# Fitting an antibody Fv to a DUF2624 family protein

This site on a DUF2624 family protein from Bacillota poses a mixed chemical problem. Its largely helical surface places isoleucine, leucine and tyrosine side chains among glutamates, lysines and small polar residues. A binder has to cover the greasy parts while leaving each charge either a partner or access to water.

Target sequence: MKDMNALNHKLQTMTRKELETICKAHNCKINDENLSIALQLMKNNPSSILIEEYQIIFLIELKKETSKEISDEFKDVLKHDFIHDIELLH

Starting Fv: VH: QVQLQQSGPRLVRPSQTLSLTCAISGDSVSSGESAWSWIRQSPSRGLEWLGRTYLRSSWRNDYAVSVKSRITVNPDTSRNQFTLQLNSVTPEDTALYYCARGFDGTPDYLIDYWGQGTLVTVSS VL: QSALTQPASVSGSPGQSITISCTGTSSNIGRLNLVTWYQQHPDKAPKVLLYYVNKRPSGVSSRFSGSKSGNTASLTISGLQAEDQADYHCSSGDEDLNFVFGGGTKLTVL

Predicted structure:
């Protein structure tokens, strides 16, 4: 079982540049404005990222705050074990 | 502990605006983890979610289709309150009105704290 | 018309089990697991019994259980007790995370 407090600490300290790097690794190019929106949503509702079955909530919120296209690109990022990418952050 | 205290008039004439206020204690209306809703209940229609206001990257509103043309829900950050305004009311708007909090940092999008309810009668 | 369909009333005897259904569409119950059940006693605000289909908040009896199949969610109350006599409401998030409610079910315990 993963330590949710440790994962959330890494999520709360994740920078926009770190998120951009993860996104680019999965062919997801998002401008700075939309990266900042996505990062704010993740930090405001960590469970919607750190619990796989709740990630649909994040995607719906992201679509509402940005667009269907941006949300669909993040869907691909989430499918590539995004929780593991967070684990690897220092 | 979160508590919601409602206020506003109980009798409104047809065609006027129904206005209610919900004061929040134990949380902030500007919390990025919460959403602030109005719900009403009548014998003929049961529970109806009317709309909400919430802060994410900016202030957002979502309104039920049935009232979208007549409803406004606004935060008041200085008083830690939020309000309902429902324009052009008819007797069909007679109901018990609740303010409520949903989504307090959990993934569940449920309504977990309810105000005491205000019975509003729309009558000439 | 409520967005979700519930039976208007259900009855049962103490000790028995009953089930209340809540039928929606593929855009709410059928797509998302954001189903919440509320219990409402007379002159009280609704209280959460179950959320996310079958999760029980702290302090809610294990006699209350939930399930979902296709577009229909179900609340099951086992070992009926007199205090279970109340109105029961289901709700679901839709594809925009707005709430939709059922019409409510009045449970009578004989």
């Amino acid at each position: 079982m993963k330590d949710m407090n440790a994962l959330n600490h890494k999520l709360q300290t994740m920078t926009r540049k770190e998120l951009e790097t993860i996104c680019k690794a999965h062919n997801c190019k998002i401008n700075d404005e939309n990266l900042s929106i996505a990062l704010q949503l993740m930090k405001n509702n960590p469970s919607s990222i750190l619990i796989e079955e709740y990630q649909i909530i994040f995607l719906i919120e992201l679509k509402k705050e940005t667009s269907k296209e941006i949300s669909d690109e993040f869907k691909d990022v989430l499918k590539h074990d995004f929780i593991h990418d967070i684990e690897l952050l220092h | 502990q979160v508590q919601l205290q409602q206020s506003g008039p109980r009798l409104v004439r047809p065609s006027q605006t129904l206005s209610l206020t919900c004061a929040i204690s134990g949380d902030s209306v500007s919390s990025g983890e919460s959403a602030w809703s109005w719900i009403r209940q009548s014998p003929s229609r049961g529970l109806e979610w009317l709309g909400r206001t919430y802060l994410r990257s900016s202030w957002r509103n979502d309104y039920a289709v049935s009232v979208k043309s007549r409803i406004t829900v606004n935060p008041d950050t200085s008083r830690n309150q939020f309000t309902l305004q429902l324009n052009s009311v008819t007797p069909e708007d007679t109901a018990l009105y609740y303010c409520a909090r949903g989504f307090d940092g959990t993934p569940d999008y449920l309504i977990d704290y309810w105000g005491q309810g205000t019975l509003v009668t729309v009558s000439s | 018309q409520s967005a979700l369909t519930q039976p208007a009333s259900v009855s049962g005897s103490p000790g028995q089990s009953i089930t209340i259904s809540c039928t929606g569409t593929s855009s709410n119950i059928g797509r998302l697991n954001l189903v919440t059940w509320y219990q409402q006693h007379p002159d009280k605000a609704p209280k959460v019994l179950l959320y996310y289909v079958n999760k029980r908040p702290s302090g809610v009896s294990s006699r209350f259980s939930g399930s979902k199949s296709g577009n229909t969610a179900s609340l099951t109350i086992s070992g009926l007790q007199a205090e279970d006599q109340a109105d029961y409401h289901c709700s679901s998030g839709d594809e925009d995370l707005n709430f939709v409610f059922g019409g409510g079910t009045k449970l009578t315990v004989l």

All structures and outcomes here come from computation, not experiment. Binder residues are marked VH or VL and numbered sequentially along each chain, not by an antibody scheme.

At the start, VH Arg56, VH Arg60 and VH Asp62 form salt bridges with target Glu61, Glu65 and Lys64, respectively. Leucines from VL cover target Ile57 and Ile60. This design is the first running best.

1. For predicted binding to the target, VH Ser57Gly is harmful. This CDR-H2 serine hydrogen-bonds to target Glu65. Glycine removes the hydroxyl and loosens the backbone, either of which could matter, but the candidate has no reliable bound model to check.

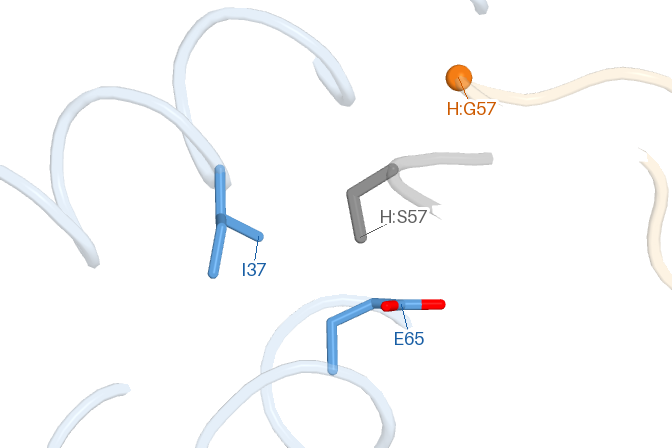
VH Ser57Gly near target Ile37 and Glu65, with the old side chain gray, the new orange and target residues blue. Throughout, dashed lines are the polar contacts of just the one model drawn; some don't hold up in repeat predictions, and the text doesn't count them.

2. Predicted affinity for the VH Thr106Pro variant goes down. The threonine, in CDR-H3, only grazes target Asn45, and the variant cannot be placed with confidence. So light a contact explains little, though proline may restrict the loop's shape.

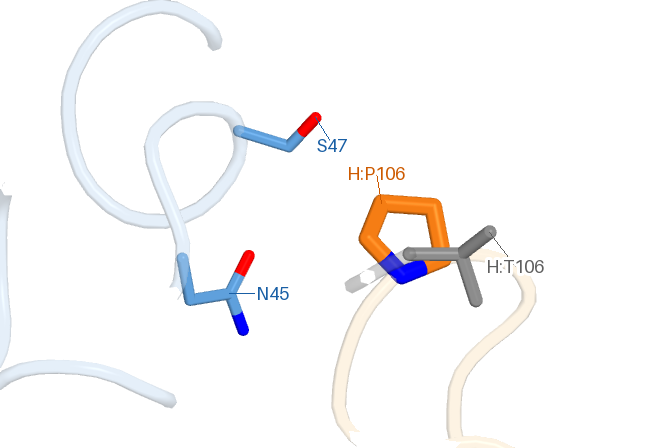
VH Thr106Pro beside target Asn45 and Ser47.

3. With VH Gly32Thr/Thr106Pro in place, the binder is predicted to underperform the running best. VH Gly32 in CDR-H1 brushes target Asn44, as VH Thr106 does target Asn45. No dependable complex emerges. The added swap fails to rescue the proline, and its own effect is unknown.

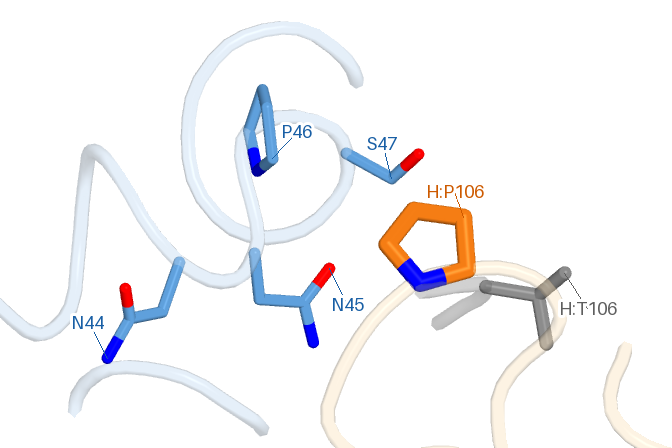
VH Thr106Pro with target Asn44, Asn45, Pro46 and Ser47.

4. The computed change in binding for VH Arg60Ala/Phe103Val is a decrease. VH Arg60 in CDR-H2 lies against target Glu65 and pairs with its charge, whereas VH Phe103 in CDR-H3 has no consistent target contact. Losing the salt bridge is a plausible cost, but the swaps are not separated and the new pose is uncertain.

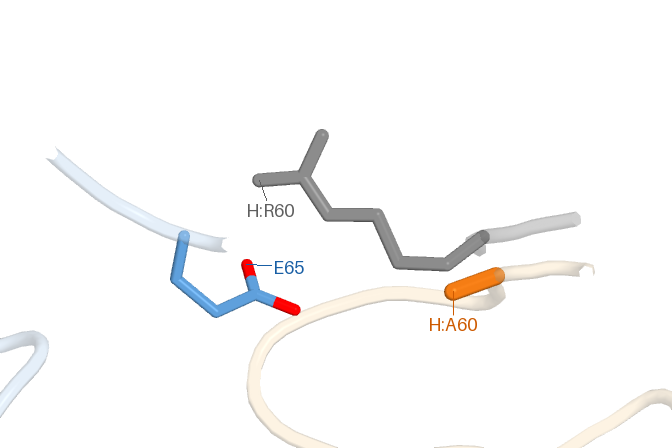
VH Arg60Ala next to target Glu65.

5. For modelled binding, VH Pro107Asp/VL Tyr52Trp is detrimental. The CDR-H3 proline rests on target Ser47 and Tyr54. The CDR-L2 tyrosine also meets target Tyr54 and hydrogen-bonds to the backbone of target Glu53. A new charge and a larger ring may disturb this shared packing, though no trustworthy structure shows how.

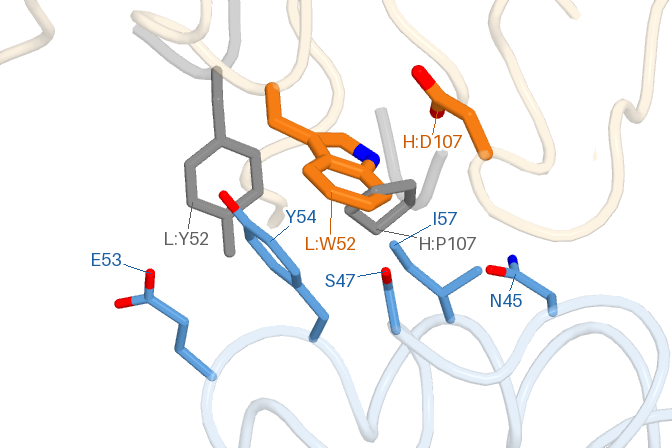
VH Pro107Asp/VL Tyr52Trp around target Ser47, Glu53 and Tyr54.

6. Predicted affinity for the VH Tyr109Glu variant goes up. The CDR-H3 tyrosine contacts target Ile57 and hydrogen-bonds to target Glu61, yet the glutamate finds no steady partner. The contacts do not explain the gain; perhaps removing the ring lets the loop settle differently. The swap is carried into the running best.

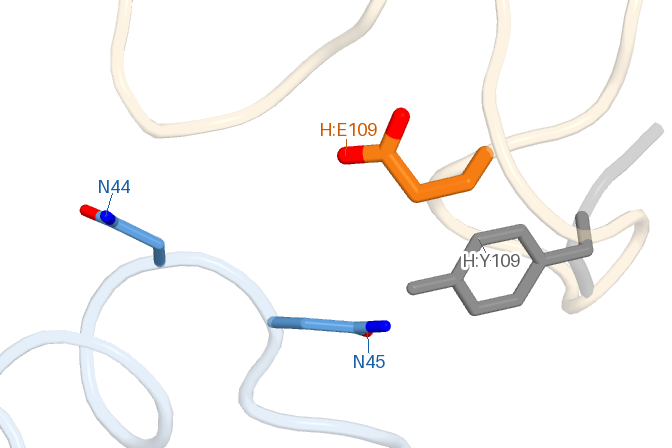
VH Tyr109Glu near target Asn44 and Asn45, with the old binder laid onto the new pose.

7. With VH Gly105Glu in place, the binder is expected to fall far short of the running best. This CDR-H3 glycine has no lasting target contact, and the candidate's placement is unresolved. Glycine allows backbone angles that other residues resist, which the loop may need.

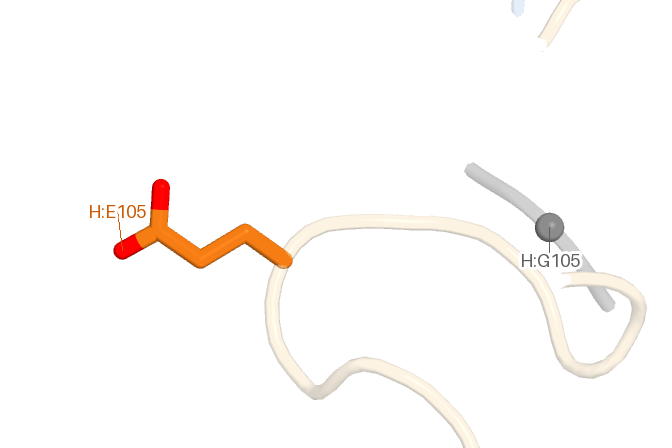
VH Gly105Glu laid onto the earlier pose, with no target residue close enough to draw.

8. The predicted change in binding for VL Glu95Asp is a decrease. The CDR-L3 glutamate only skims target Ile60, and aspartate keeps the charge on a shorter side chain. Without a credible bound model, the cause remains unclear.

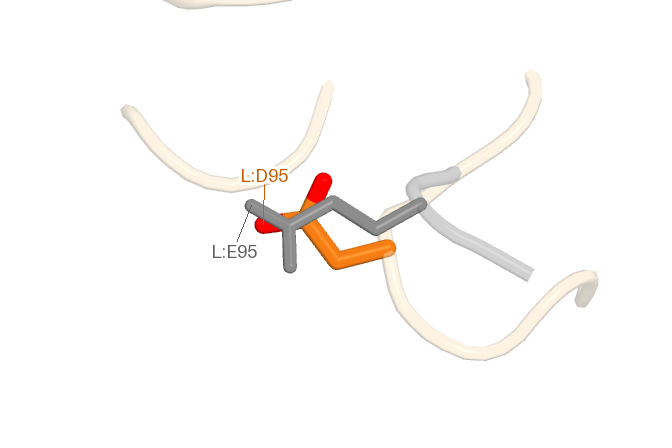
VL Glu95Asp laid onto the earlier pose, with no target residue within drawing range.

9. For predicted binding, VH Ser58Arg is beneficial. Both the old and new CDR-H2 side chains make only glancing contact with target Glu65, but elsewhere VH Thr106 gains packing against target Tyr54. A positive charge may suit this acidic neighborhood even without a salt bridge. The swap joins VH Tyr109Glu in the running best.

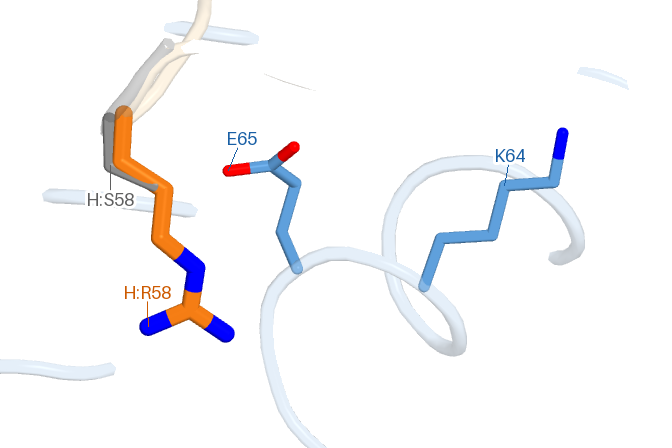
VH Ser58Arg beside target Lys64 and Glu65.

10. Predicted affinity for VH Thr106Pro, made on this new background, drops sharply. The threonine now lies against target Tyr54 and Ile57, whereas proline merely brushes target Ser47. Hydrogen bonds also vanish between VH Asp108 and target Ser47, and between VL Tyr52 and the target Glu53 backbone. The disturbance seems to spread beyond CDR-H3.

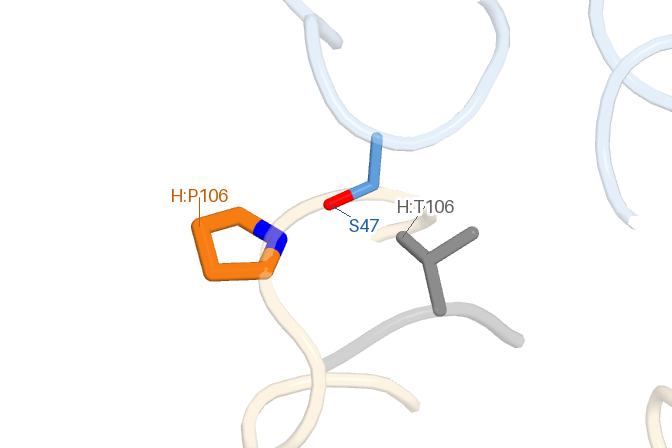
VH Thr106Pro near target Ser47, with the old binder laid onto the new pose.

11. With VH Arg56Tyr/VL Leu97Tyr in place, the binder is predicted to trail the running best by a wide margin. The CDR-H2 arginine lies along target Leu41 and Glu65 and forms a salt bridge with target Glu61. The CDR-L3 leucine covers target Ile60. Tyrosine removes the charge at one position and adds bulk at the other. Either could be responsible, and no reliable pose results.

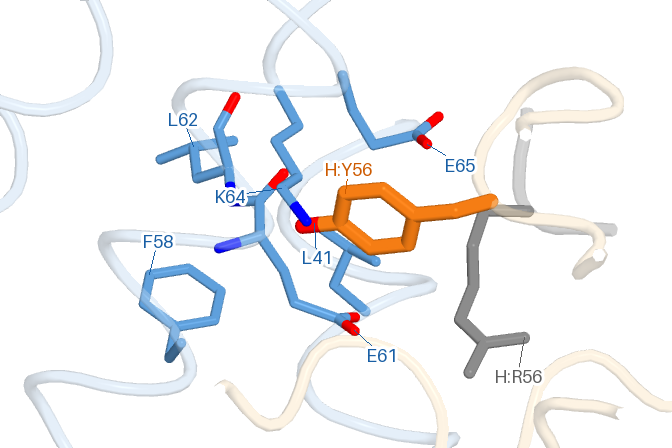
VH Arg56Tyr laid onto the earlier pose, near target Leu41, Glu61 and Glu65.

12. The computed change in binding for VH Gly105Glu, now alongside VH Arg58, is a large decrease. A faint contact with target Ile57 gives way to one with target Asn45. VH Thr106 loses its packing on target Tyr54 and Ile57, and VH Ser57 leaves target Ile37. This suggests that glycine matters by letting other residues reach the hydrophobic surface.

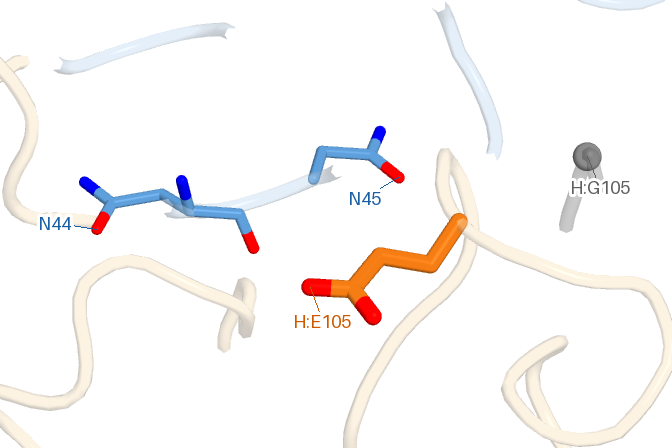
VH Gly105Glu near target Asn44 and Asn45, with the old binder laid onto the new pose.

13. For modelled binding, VH Ser57Arg is very harmful. In the running best, the serine sits against target Ile37 and holds target Glu65 through backbone and side-chain hydrogen bonds. Arginine offers a complementary charge but probably cannot reproduce that compact fit. The candidate yields no convincing complex.

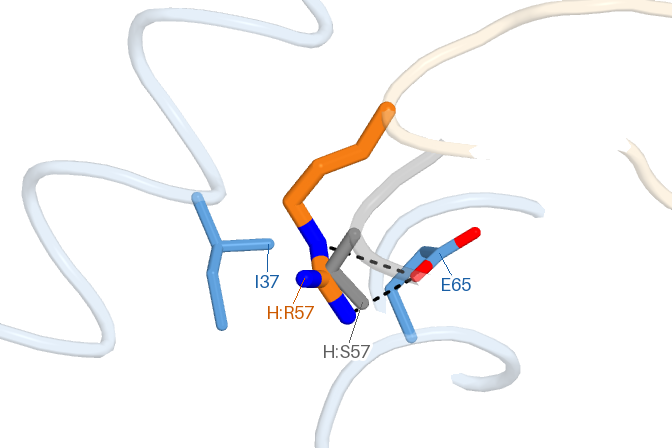
VH Ser57Arg with target Ile37 and Glu65.

14. Predicted affinity for the VH Ser57Tyr/Asp108Thr variant falls steeply. The tyrosine contacts target Ile37, Gln40 and Glu65 and makes a backbone hydrogen bond to Gln40, but the serine's bonds to Glu65 are gone. In CDR-H3, threonine gives up the aspartate's packing on target Asn45 and its hydrogen bonds to target Ser47. VH Arg58 gains a salt bridge to target Glu65, and VH Arg56 trades packing there for a backbone bond to target Asn44, which loses contacts with VH Gly32 and VH Glu33. The new contacts apparently fail to repay the losses, though neither swap can be blamed alone.

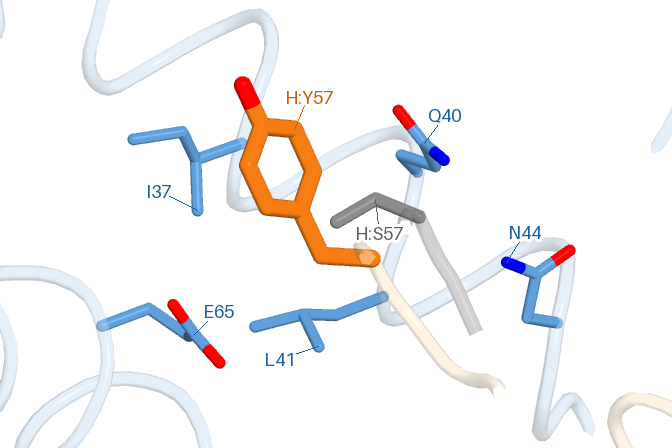
VH Ser57Tyr near target Ile37, Gln40 and Glu65, with the old binder laid onto the new pose.

15. With VH Thr106Tyr/VL Asp96Leu in place, the binder is expected to do far worse than the running best. The threonine fits against target Tyr54 and Ile57, where a ring may be too large. The CDR-L3 aspartate makes a backbone hydrogen bond to target Lys64, and leucine removes a negative charge near that lysine. The pose is uncertain, and the two effects cannot be separated.

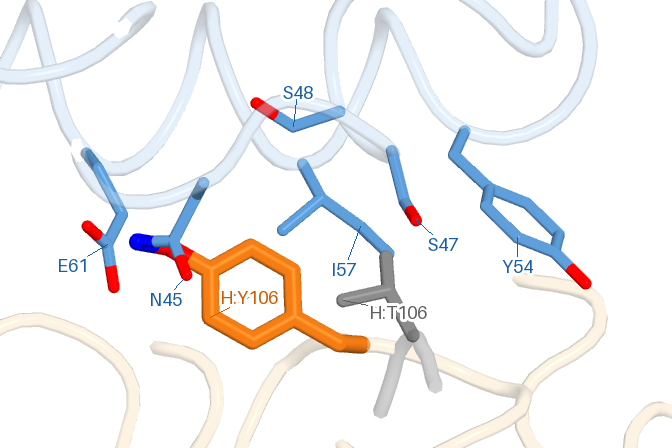
VH Thr106Tyr among target residues including Ser47, Tyr54 and Ile57.

16. The predicted change in binding for VH Glu33Lys/VL Tyr51Thr is an increase. In CDR-H1, glutamate rests against target Asn44, while lysine only grazes it. In the VL framework, threonine drops the tyrosine's slight contact with target Tyr54. Lighter contacts do not explain the gain, although the charge reversal might suit the site's glutamates, or the smaller residue might relieve crowding. Both swaps are kept.

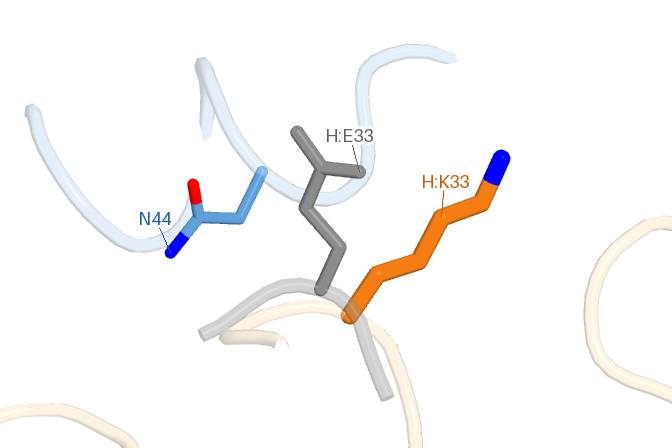
VH Glu33Lys beside target Asn44.

The overall best design carries VH Glu33Lys/Ser58Arg/Tyr109Glu and VL Tyr51Thr. It is predicted to bind far better than the start, with moderate confidence in its modelled interface.

Final Fv: VH: QVQLQQSGPRLVRPSQTLSLTCAISGDSVSSGKSAWSWIRQSPSRGLEWLGRTYLRSRWRNDYAVSVKSRITVNPDTSRNQFTLQLNSVTPEDTALYYCARGFDGTPDELIDYWGQGTLVTVSS VL: QSALTQPASVSGSPGQSITISCTGTSSNIGRLNLVTWYQQHPDKAPKVLLTYVNKRPSGVSSRFSGSKSGNTASLTISGLQAEDQADYHCSSGDEDLNFVFGGGTKLTVL

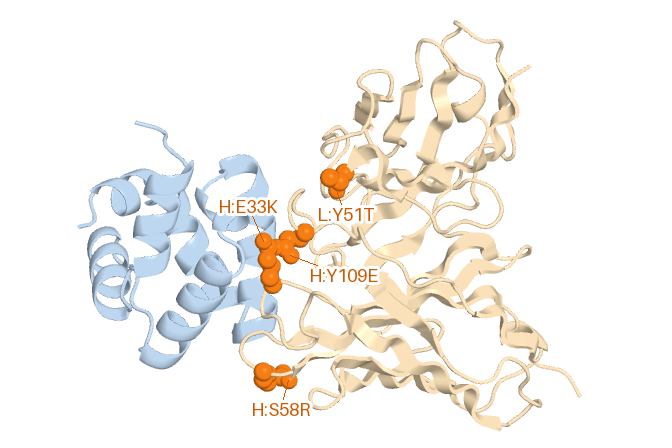
The whole final complex, with the target pale blue, the binder pale orange and side chains that differ from the start as orange spheres.

The predictions favor complementary charges around target Glu61, Lys64 and Glu65. VH Arg56 and VH Arg60 pair with the glutamates and VH Asp62 with the lysine, while small, polar VH Ser57 hydrogen-bonds to target Glu65. Elsewhere, VL Lys55 pairs with target Glu53, and VH Asp108 hydrogen-bonds to target Ser47.

Over the hydrophobic surface, the favored design uses compact VH Thr106 and VH Pro107 and aromatic VL Tyr52 against target Tyr54, with VL Leu34 and VL Leu97 on target Ile57 and Ile60. Several of these roles rest on modelled contacts or paired swaps alone.

The predictions argue against glutamate at VH 105, proline at VH 106, and glycine or bulky residues at VH 57. They favor keeping those central contacts and adjusting the positions around them: arginine at VH 58, glutamate at VH 109, and lysine at VH 33 together with threonine at VL 51.